# Designing a minibinder for an oxidoreductase domain

The target is a bacterial oxidoreductase FAD/NAD(P)-binding domain-containing protein.

Target sequence: MTAGLPFLFVASGTGISPFHSFVKQYEGLDYQVLHGVRLAEESYEREEYESGRYIACTSQDEKGDFHGRVTDYLIANPVNSDTLCYLCGNCDMIHDVFDILEKQGVKSENILTEVYF

Starting binder sequence: MSRHMRYRLVIEEVVESGGRRVLQMRFYPEDSDRPASRMLKKFPGEIRVQPVDLTVTEEQIDRLIFALLLSREAFERFLEELLREQQ

Co-folded model of the target and the binder:
């Protein structure tokens, strides 16, 4: 497996779908999921992840794990520059998160992006 | 069980302004001319993958994406495996 490599999975809305497959298929993965949703009830896949490995960033609700956007969370909680990142969702989130990660020292070749149409 | 969902996967190298090379993958639902999603990743150096058009399952897509997330070498190795299986 990918011993010791940290992963950051950032999703908006329904963009979280591929992350579930990874964490189920690859045991022992060192990951953090940030899921940007409007309301806490939109975080319907929370139970698929290990405790503490999933953060719901709720922009219009205080019931989530973090009140704000995934970008606000990342500014407050920077990642290691060696982190392998996968950003999936809407274009605006992807652009904003990509910029933050590069400013934190993450190399662009370690950032995979996927936009849904 | 899965409905045997299949996608047409188009993989190509795109050169951005400034000369930077980017791997692009587009995923088309089985009977669609419009992609459901598009992935991008910058690779350092040359990408050895020529433009290809593959029919793949969701499981194969997930494994290919994870390989791509890991490294250029993992991606190229798994893609070569997929191409051999298409023959």
């Amino acid at each position: 497996m990918t011993a010791g490599l940290p992963f950051l999975f950032v999703a908006s809305g329904t963009g979280i779908s591929p992350f579930h497959s990874f964490v189920k298929q690859y045991e022992g993965l060192d990951y953090q999921v940030l899921h940007g949703v409007r309301l806490a009830e939109e975080s319907y896949e929370r139970e698929e992840y290990e405790s503490g490995r999933y953060i719901a960033c709720t922009s219009q609700d205080e019931k989530g794990d973090f009140h704000g956007r995934v970008t606000d969370y990342l500014i407050a909680n920077p990642v290691n520059s060696d982190t392998l990142c996968y950003l999936c969702g809407n274009c605006d989130m992807i652009h904003d998160v990509f910029d933050i990660l590069e400013k934190q020292g993450v190399k662009s070749e370690n950032i995979l992006t996927e936009v849904y149409f | 069980m899965s409905r045997h969902m299949r996608y047409r996967l188009v993989i190509e190298e795109v050169v951005e302004s400034g000369g930077r090379r980017v791997l692009q993958m587009r995923f088309y639902p089985e009977d669609s001319d419009r992609p459901a999603s598009r992935m991008l990743k910058k690779f350092p150096g040359e990408i050895r993958v020529q433009p290809v058009d593959l029919t793949v399952t969701e499981e194969q897509i997930d494994r290919l994406i994870f390989a791509l997330l890991l490294s250029r070498e993992a991606f190229e190795r798994f893609l070569e495996e997929l191409l051999r299986e298409q023959q």

All structures and binding changes described here are computed predictions, not measurements.

## Design 1

Editing binder lysine 42 to tyrosine and aspartate 62 to histidine is predicted to impair binding greatly. Loop residue 42 moves from grazing target Ser108 and Glu109 to touching Leu112. On the binder's helix, His62 keeps a hydrogen bond to target Ser21 and adds Pro18. The binder's third strand rearranges, with Ser37 replacing Ala36 as the backbone partner of target Phe117, which may explain the loss.

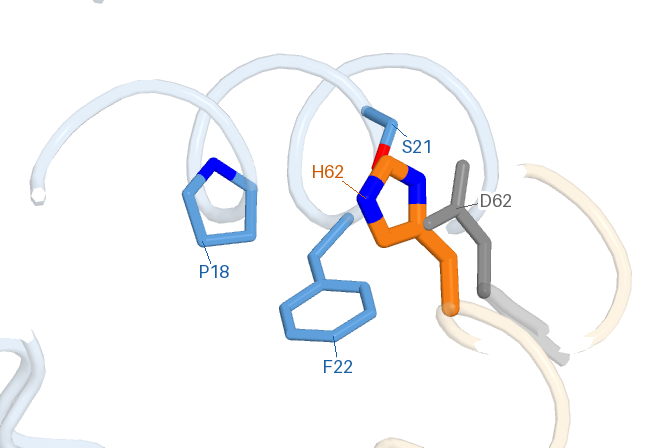
Aspartate 62 to histidine near target Pro18, Ser21 and Phe22, with the old side chain gray, the new one orange and target residues blue. Dashes in these pictures mark polar contacts in a single prediction; some don't hold up in repeat predictions, and the text doesn't count them.

## Design 2

Phenylalanine 27 to glycine, lysine 41 to asparagine, isoleucine 65 to threonine and phenylalanine 66 to methionine leave predicted binding about the same. The binder shifts, and its Asn41 pairs with the backbone of target Thr113. Thr65 and Met66 still cover target Phe22 and its hydrophobic neighbors, perhaps offsetting lost contacts with Phe117. The starting design remains the running best.

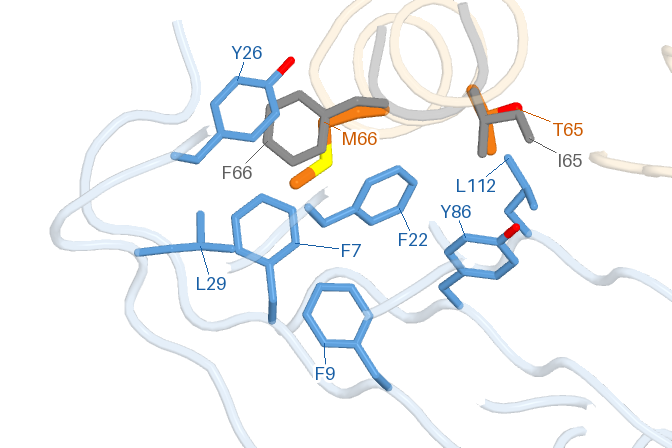
Phenylalanine 66 to methionine and isoleucine 65 to threonine, with target Phe7, Phe22, Tyr26 and Tyr86.

## Design 3

Lysine 41 to leucine with aspartate 62 to glutamate is predicted to impair binding sharply. Leucine's side chain cannot donate a hydrogen bond, and the link to the backbone of target Glu109 disappears. The longer Glu62 lies against target Phe22 instead of bonding to Ser21, and the binder shifts. Either edit could be responsible.

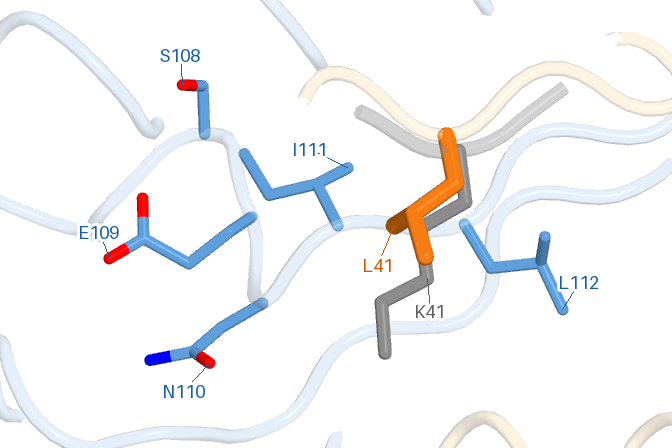
Lysine 41 to leucine beside target Glu109, Ile111 and Leu112.

## Design 4

Alanine 36 to aspartate, aspartate 62 to glutamate, arginine 63 to leucine and leucine 70 to isoleucine are predicted to impair binding severely. Previously, binder Ala36 paired with target Phe117, Asp62 bonded to Ser21, and Leu70 rested on Thr2 and Phe7. No reliable complex emerges, so the cause stays unclear.

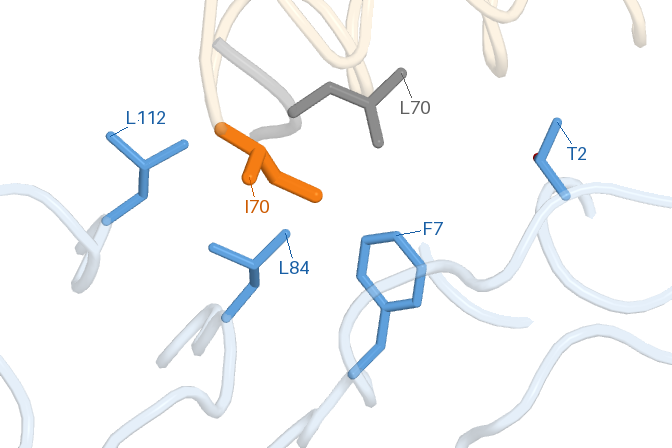
Leucine 70 to isoleucine near target Thr2, Phe7 and Leu84.

## Design 5

Two edits in the third strand, arginine 38 to tryptophan and leucine 40 to serine, are predicted to impair binding. Backbone hydrogen bonds to target Val115 and Thr113 survive, but Trp38 loses arginine's packing against Val115. That loss, or serine's weaker preference for strands, may contribute.

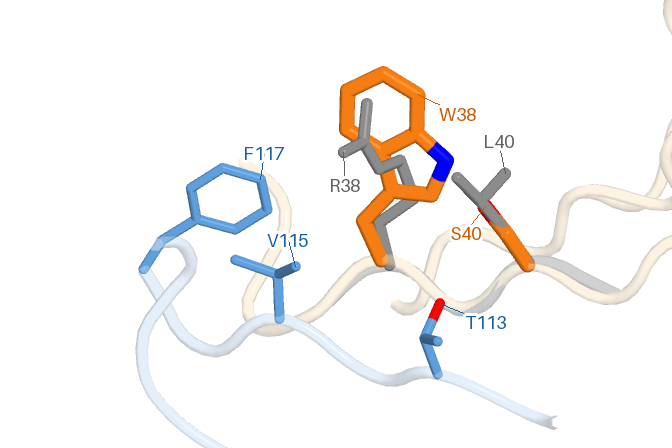
Arginine 38 to tryptophan and leucine 40 to serine, with target Thr113, Val115 and Phe117.

## Design 6

Serine 37 to phenylalanine, isoleucine 65 to phenylalanine, phenylalanine 66 to tyrosine and leucine 68 to methionine are together predicted to impair binding heavily. The binder has no dependable placement. Phe37 cannot reproduce serine's hydrogen bond to target Glu114, and the bulkier helix residues may crowd target Phe22 and Tyr86.

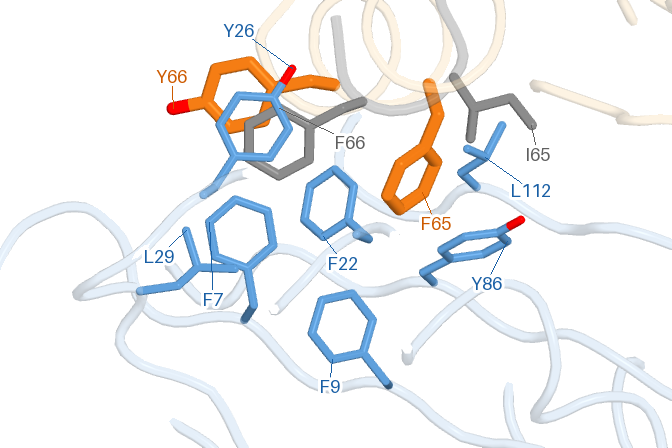
Phenylalanine 66 to tyrosine and isoleucine 65 to phenylalanine, with target Phe7, Phe22, Tyr26 and Tyr86.

## Design 7

With lysine 42 to methionine, arginine 63 to isoleucine, phenylalanine 66 to leucine and leucine 69 to lysine, predicted binding is greatly impaired. The modelled complex is too uncertain to interpret. Binder Leu69 normally sits among target Phe7, Leu84, Tyr86 and Leu112, where burying a charge would be costly, so Lys69 is a plausible but unproven cause.

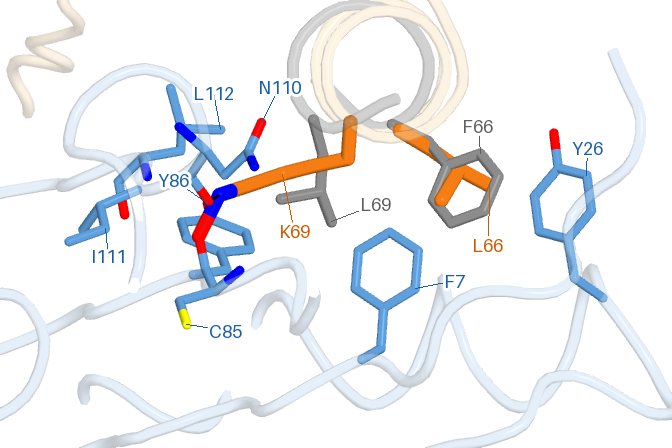
Leucine 69 to lysine and phenylalanine 66 to leucine, with target Phe7, Tyr26, Tyr86 and Leu112.

## Design 8

Proline 35 to alanine, arginine 38 to glutamine, lysine 41 to methionine and leucine 70 to methionine are predicted to leave binding essentially unchanged. Ala35 and Gln38 still touch target Phe117, and Met70 retains Thr2 and Phe7. Met41 trades a hydrogen bond for packing along target Glu109 to Ile111. These positions seem tolerant, but the edits are not kept.

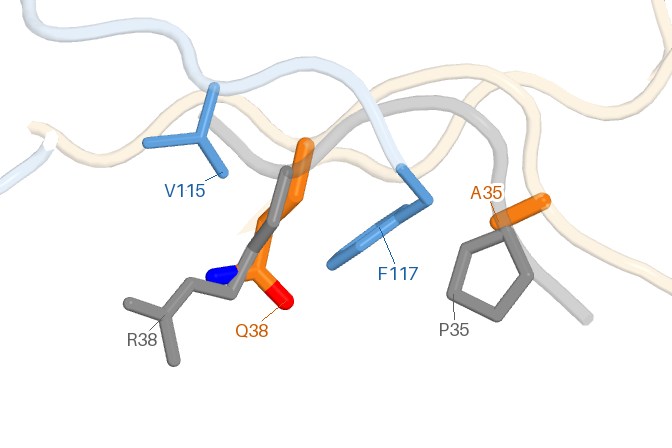
Arginine 38 to glutamine and proline 35 to alanine beside target Val115 and Phe117.

## Design 9

Leucine 40 to glutamine with isoleucine 65 to threonine is predicted to improve binding. Gln40 preserves the backbone pairing with target Thr113, while Thr65 touches target Phe22 and Tyr86 as isoleucine did. Threonine keeps isoleucine's branching in a smaller, more polar form, but these similar contacts do not explain the gain. Both edits enter the new running best.

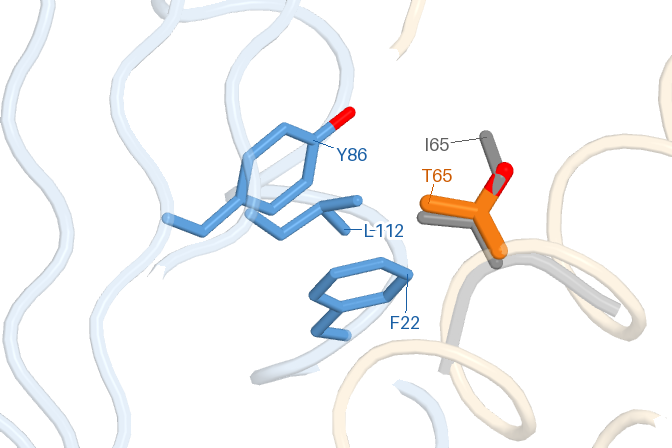
Isoleucine 65 to threonine among target Phe22, Tyr86 and Leu112.

## Design 10

Proline 44 to tyrosine and leucine 68 to phenylalanine make little predicted difference to binding. Tyr44 gives up the loop's contact with target Glu109, and Phe68 meets only Leu112, as leucine did. The added rings find no new partners, and the running best stands.

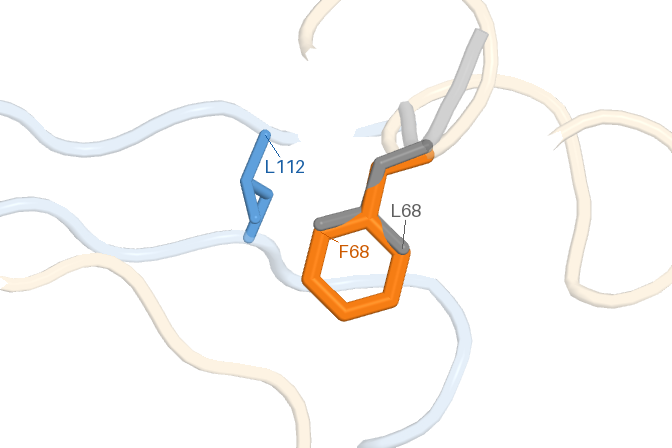
Leucine 68 to phenylalanine next to target Leu112.

## Design 11

After alanine 36 to asparagine and serine 37 to arginine, predicted binding holds steady. Asn36 keeps the backbone bond to target Phe117. Arg37 replaces serine's hydrogen bond to target Glu114 with a salt bridge, suggesting that either polar partner serves. Neither edit is carried forward.

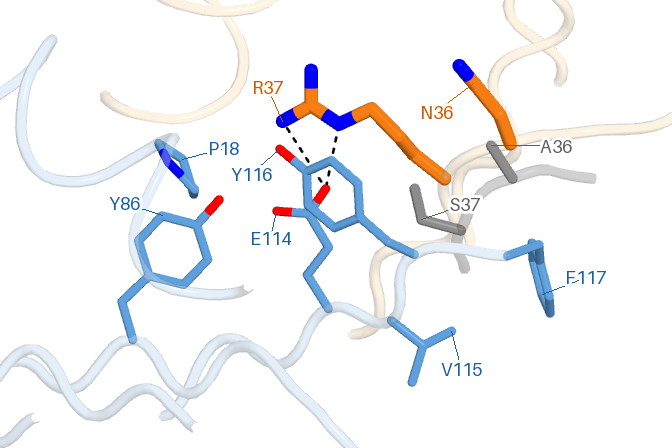
Serine 37 to arginine and alanine 36 to asparagine, with target Glu114, Tyr116 and Phe117.

## Design 12

Phenylalanine 27 to proline with leucine 69 to phenylalanine is predicted to have little effect on binding. Phe69 reaches further across the hydrophobic patch, adding target Phe9 and Cys85. Meanwhile Pro27, in the second strand, loses a marginal contact with target Glu114, and binder Ala36 loses its bond to Phe117. Gains and losses may cancel, and the running best is unchanged.

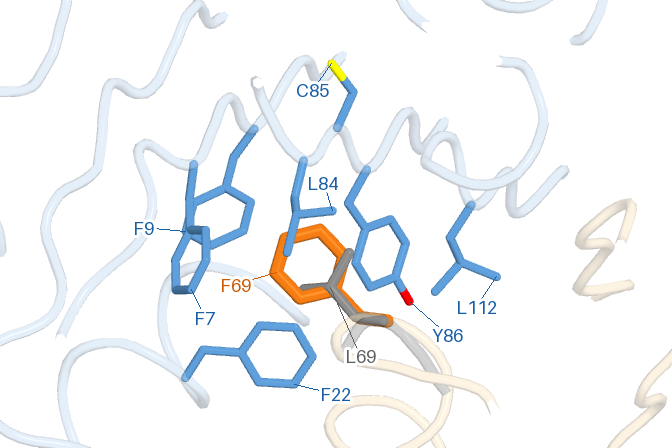
Leucine 69 to phenylalanine among target Phe7, Phe9, Leu84, Cys85, Tyr86 and Leu112.

## Design 13

Alanine 36 to serine, arginine 38 to tyrosine, threonine 65 to isoleucine and phenylalanine 66 to leucine are predicted to impair binding. The strand pairing holds, but the smaller Leu66 no longer reaches target Thr2 or Leu29, and binder Leu69 and Leu70 also lose contacts. Thinner helix packing may be responsible, although the edits also undo Thr65.

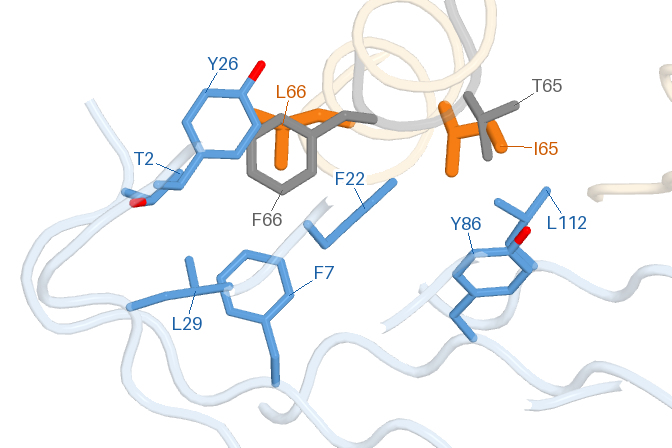
Phenylalanine 66 to leucine and threonine 65 to isoleucine, with target Thr2, Phe7, Phe22 and Leu29.

## Design 14

Lysine 42 to leucine, threonine 65 to aspartate, phenylalanine 66 to glutamate and leucine 70 to valine are predicted to impair binding drastically. No trustworthy arrangement is found. Two carboxylates now replace residues that packed against target Phe22 and nearby aromatic rings, a likely mismatch because such a surface cannot compensate their charge.

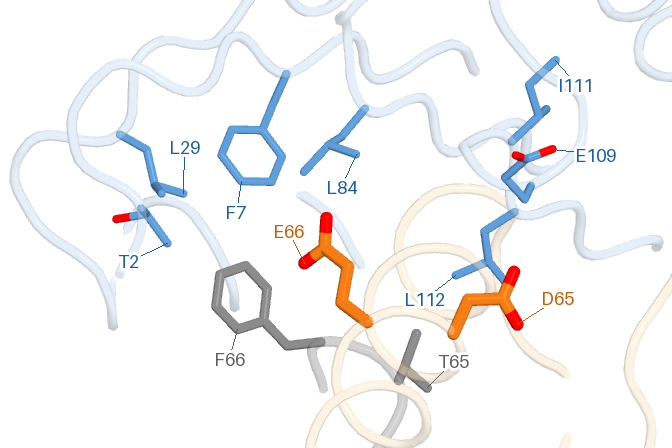
Phenylalanine 66 to glutamate and threonine 65 to aspartate, laid onto the earlier design's pose near target Phe7, Leu29 and Leu84.

## Design 15

Glutamate 16 to aspartate, alanine 36 to isoleucine, lysine 42 to tyrosine and isoleucine 61 to tyrosine are predicted to improve binding. Tyr42 keeps contact with target Ser108 and adds the ring of Phe98. On the helix, Tyr61 hydrogen bonds to target Glu114, where isoleucine had no stable contact. Ile36 preserves the strand pairing, and Asp16 stays off the interface.

The tyrosines plausibly contribute, though neither is isolated, and Tyr42 sat differently in the much poorer Design 1. All four edits join the running best.

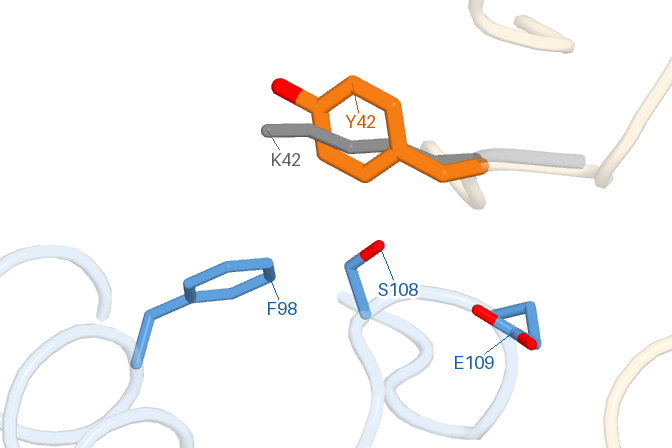
Lysine 42 to tyrosine near target Phe98, Ser108 and Glu109.

## Design 16

Arginine 21 to glutamate and aspartate 62 to histidine leave predicted binding much as it was. Binder position 21 has no stable target contact either way. His62 hydrogen bonds to target Ser21 and touches Pro18, where aspartate now only grazed the surface, but the edits are not kept. Both Tyr42 and His62 are tolerated here, so the loss in Design 1 appears to depend on the surrounding sequence.

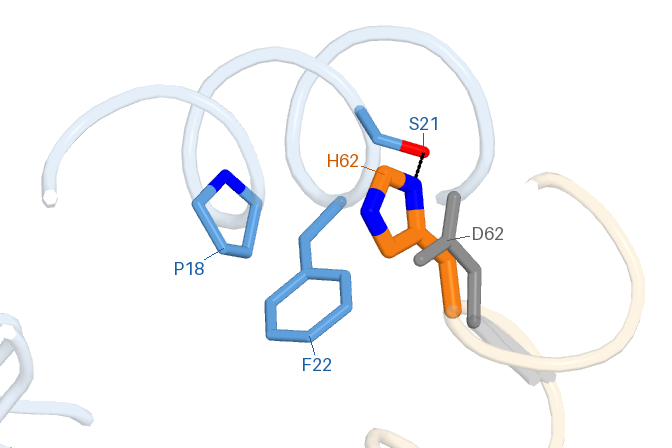
Aspartate 62 to histidine beside target Pro18, Ser21 and Phe22.

## What the target asks of a binder

The best overall is Design 15, with a confidently modelled interface and better predicted binding than the start. It carries Gln40 and Thr65 from Design 9, plus Asp16, Ile36, Tyr42 and Tyr61.

Final binder sequence: MSRHMRYRLVIEEVVDSGGRRVLQMRFYPEDSDRPISRMQKYFPGEIRVQPVDLTVTEEQYDRLTFALLLSREAFERFLEELLREQQ

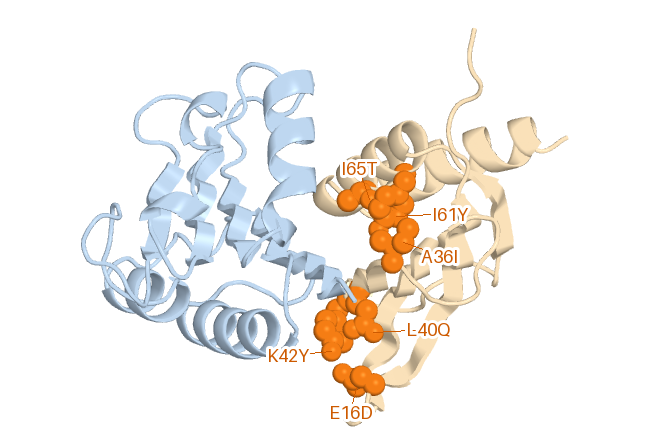
The final complex, with the target pale blue, the binder pale orange and side chains that differ from the start as orange spheres.

The predictions favor a binder strand whose positions 36, 38 and 40 pair with the backbone of target Phe117, Val115 and Thr113. Side chains can vary here, although both designs with an aromatic residue at 38 fare worse. Target Glu114 suits polar partners, such as serine or arginine at 37 and tyrosine at 61. Binder Met39 packs against target Tyr86 and Leu112, and Tyr42 can reach Phe98.

They also favor a helix covering the hydrophobic patch around target Phe7, Phe22, Tyr26, Tyr86 and Leu112. This calls for a compact, uncharged residue at 65, phenylalanine or possibly methionine at 66, leucine or phenylalanine at 69, and hydrophobic residues at 68 and 70.

The predictions disfavor charge at 65, 66 or 69, leucine at 66, extra bulk at 65 and 66 together, and glutamate at 62. Because these edits always come with others, each warning remains an inference.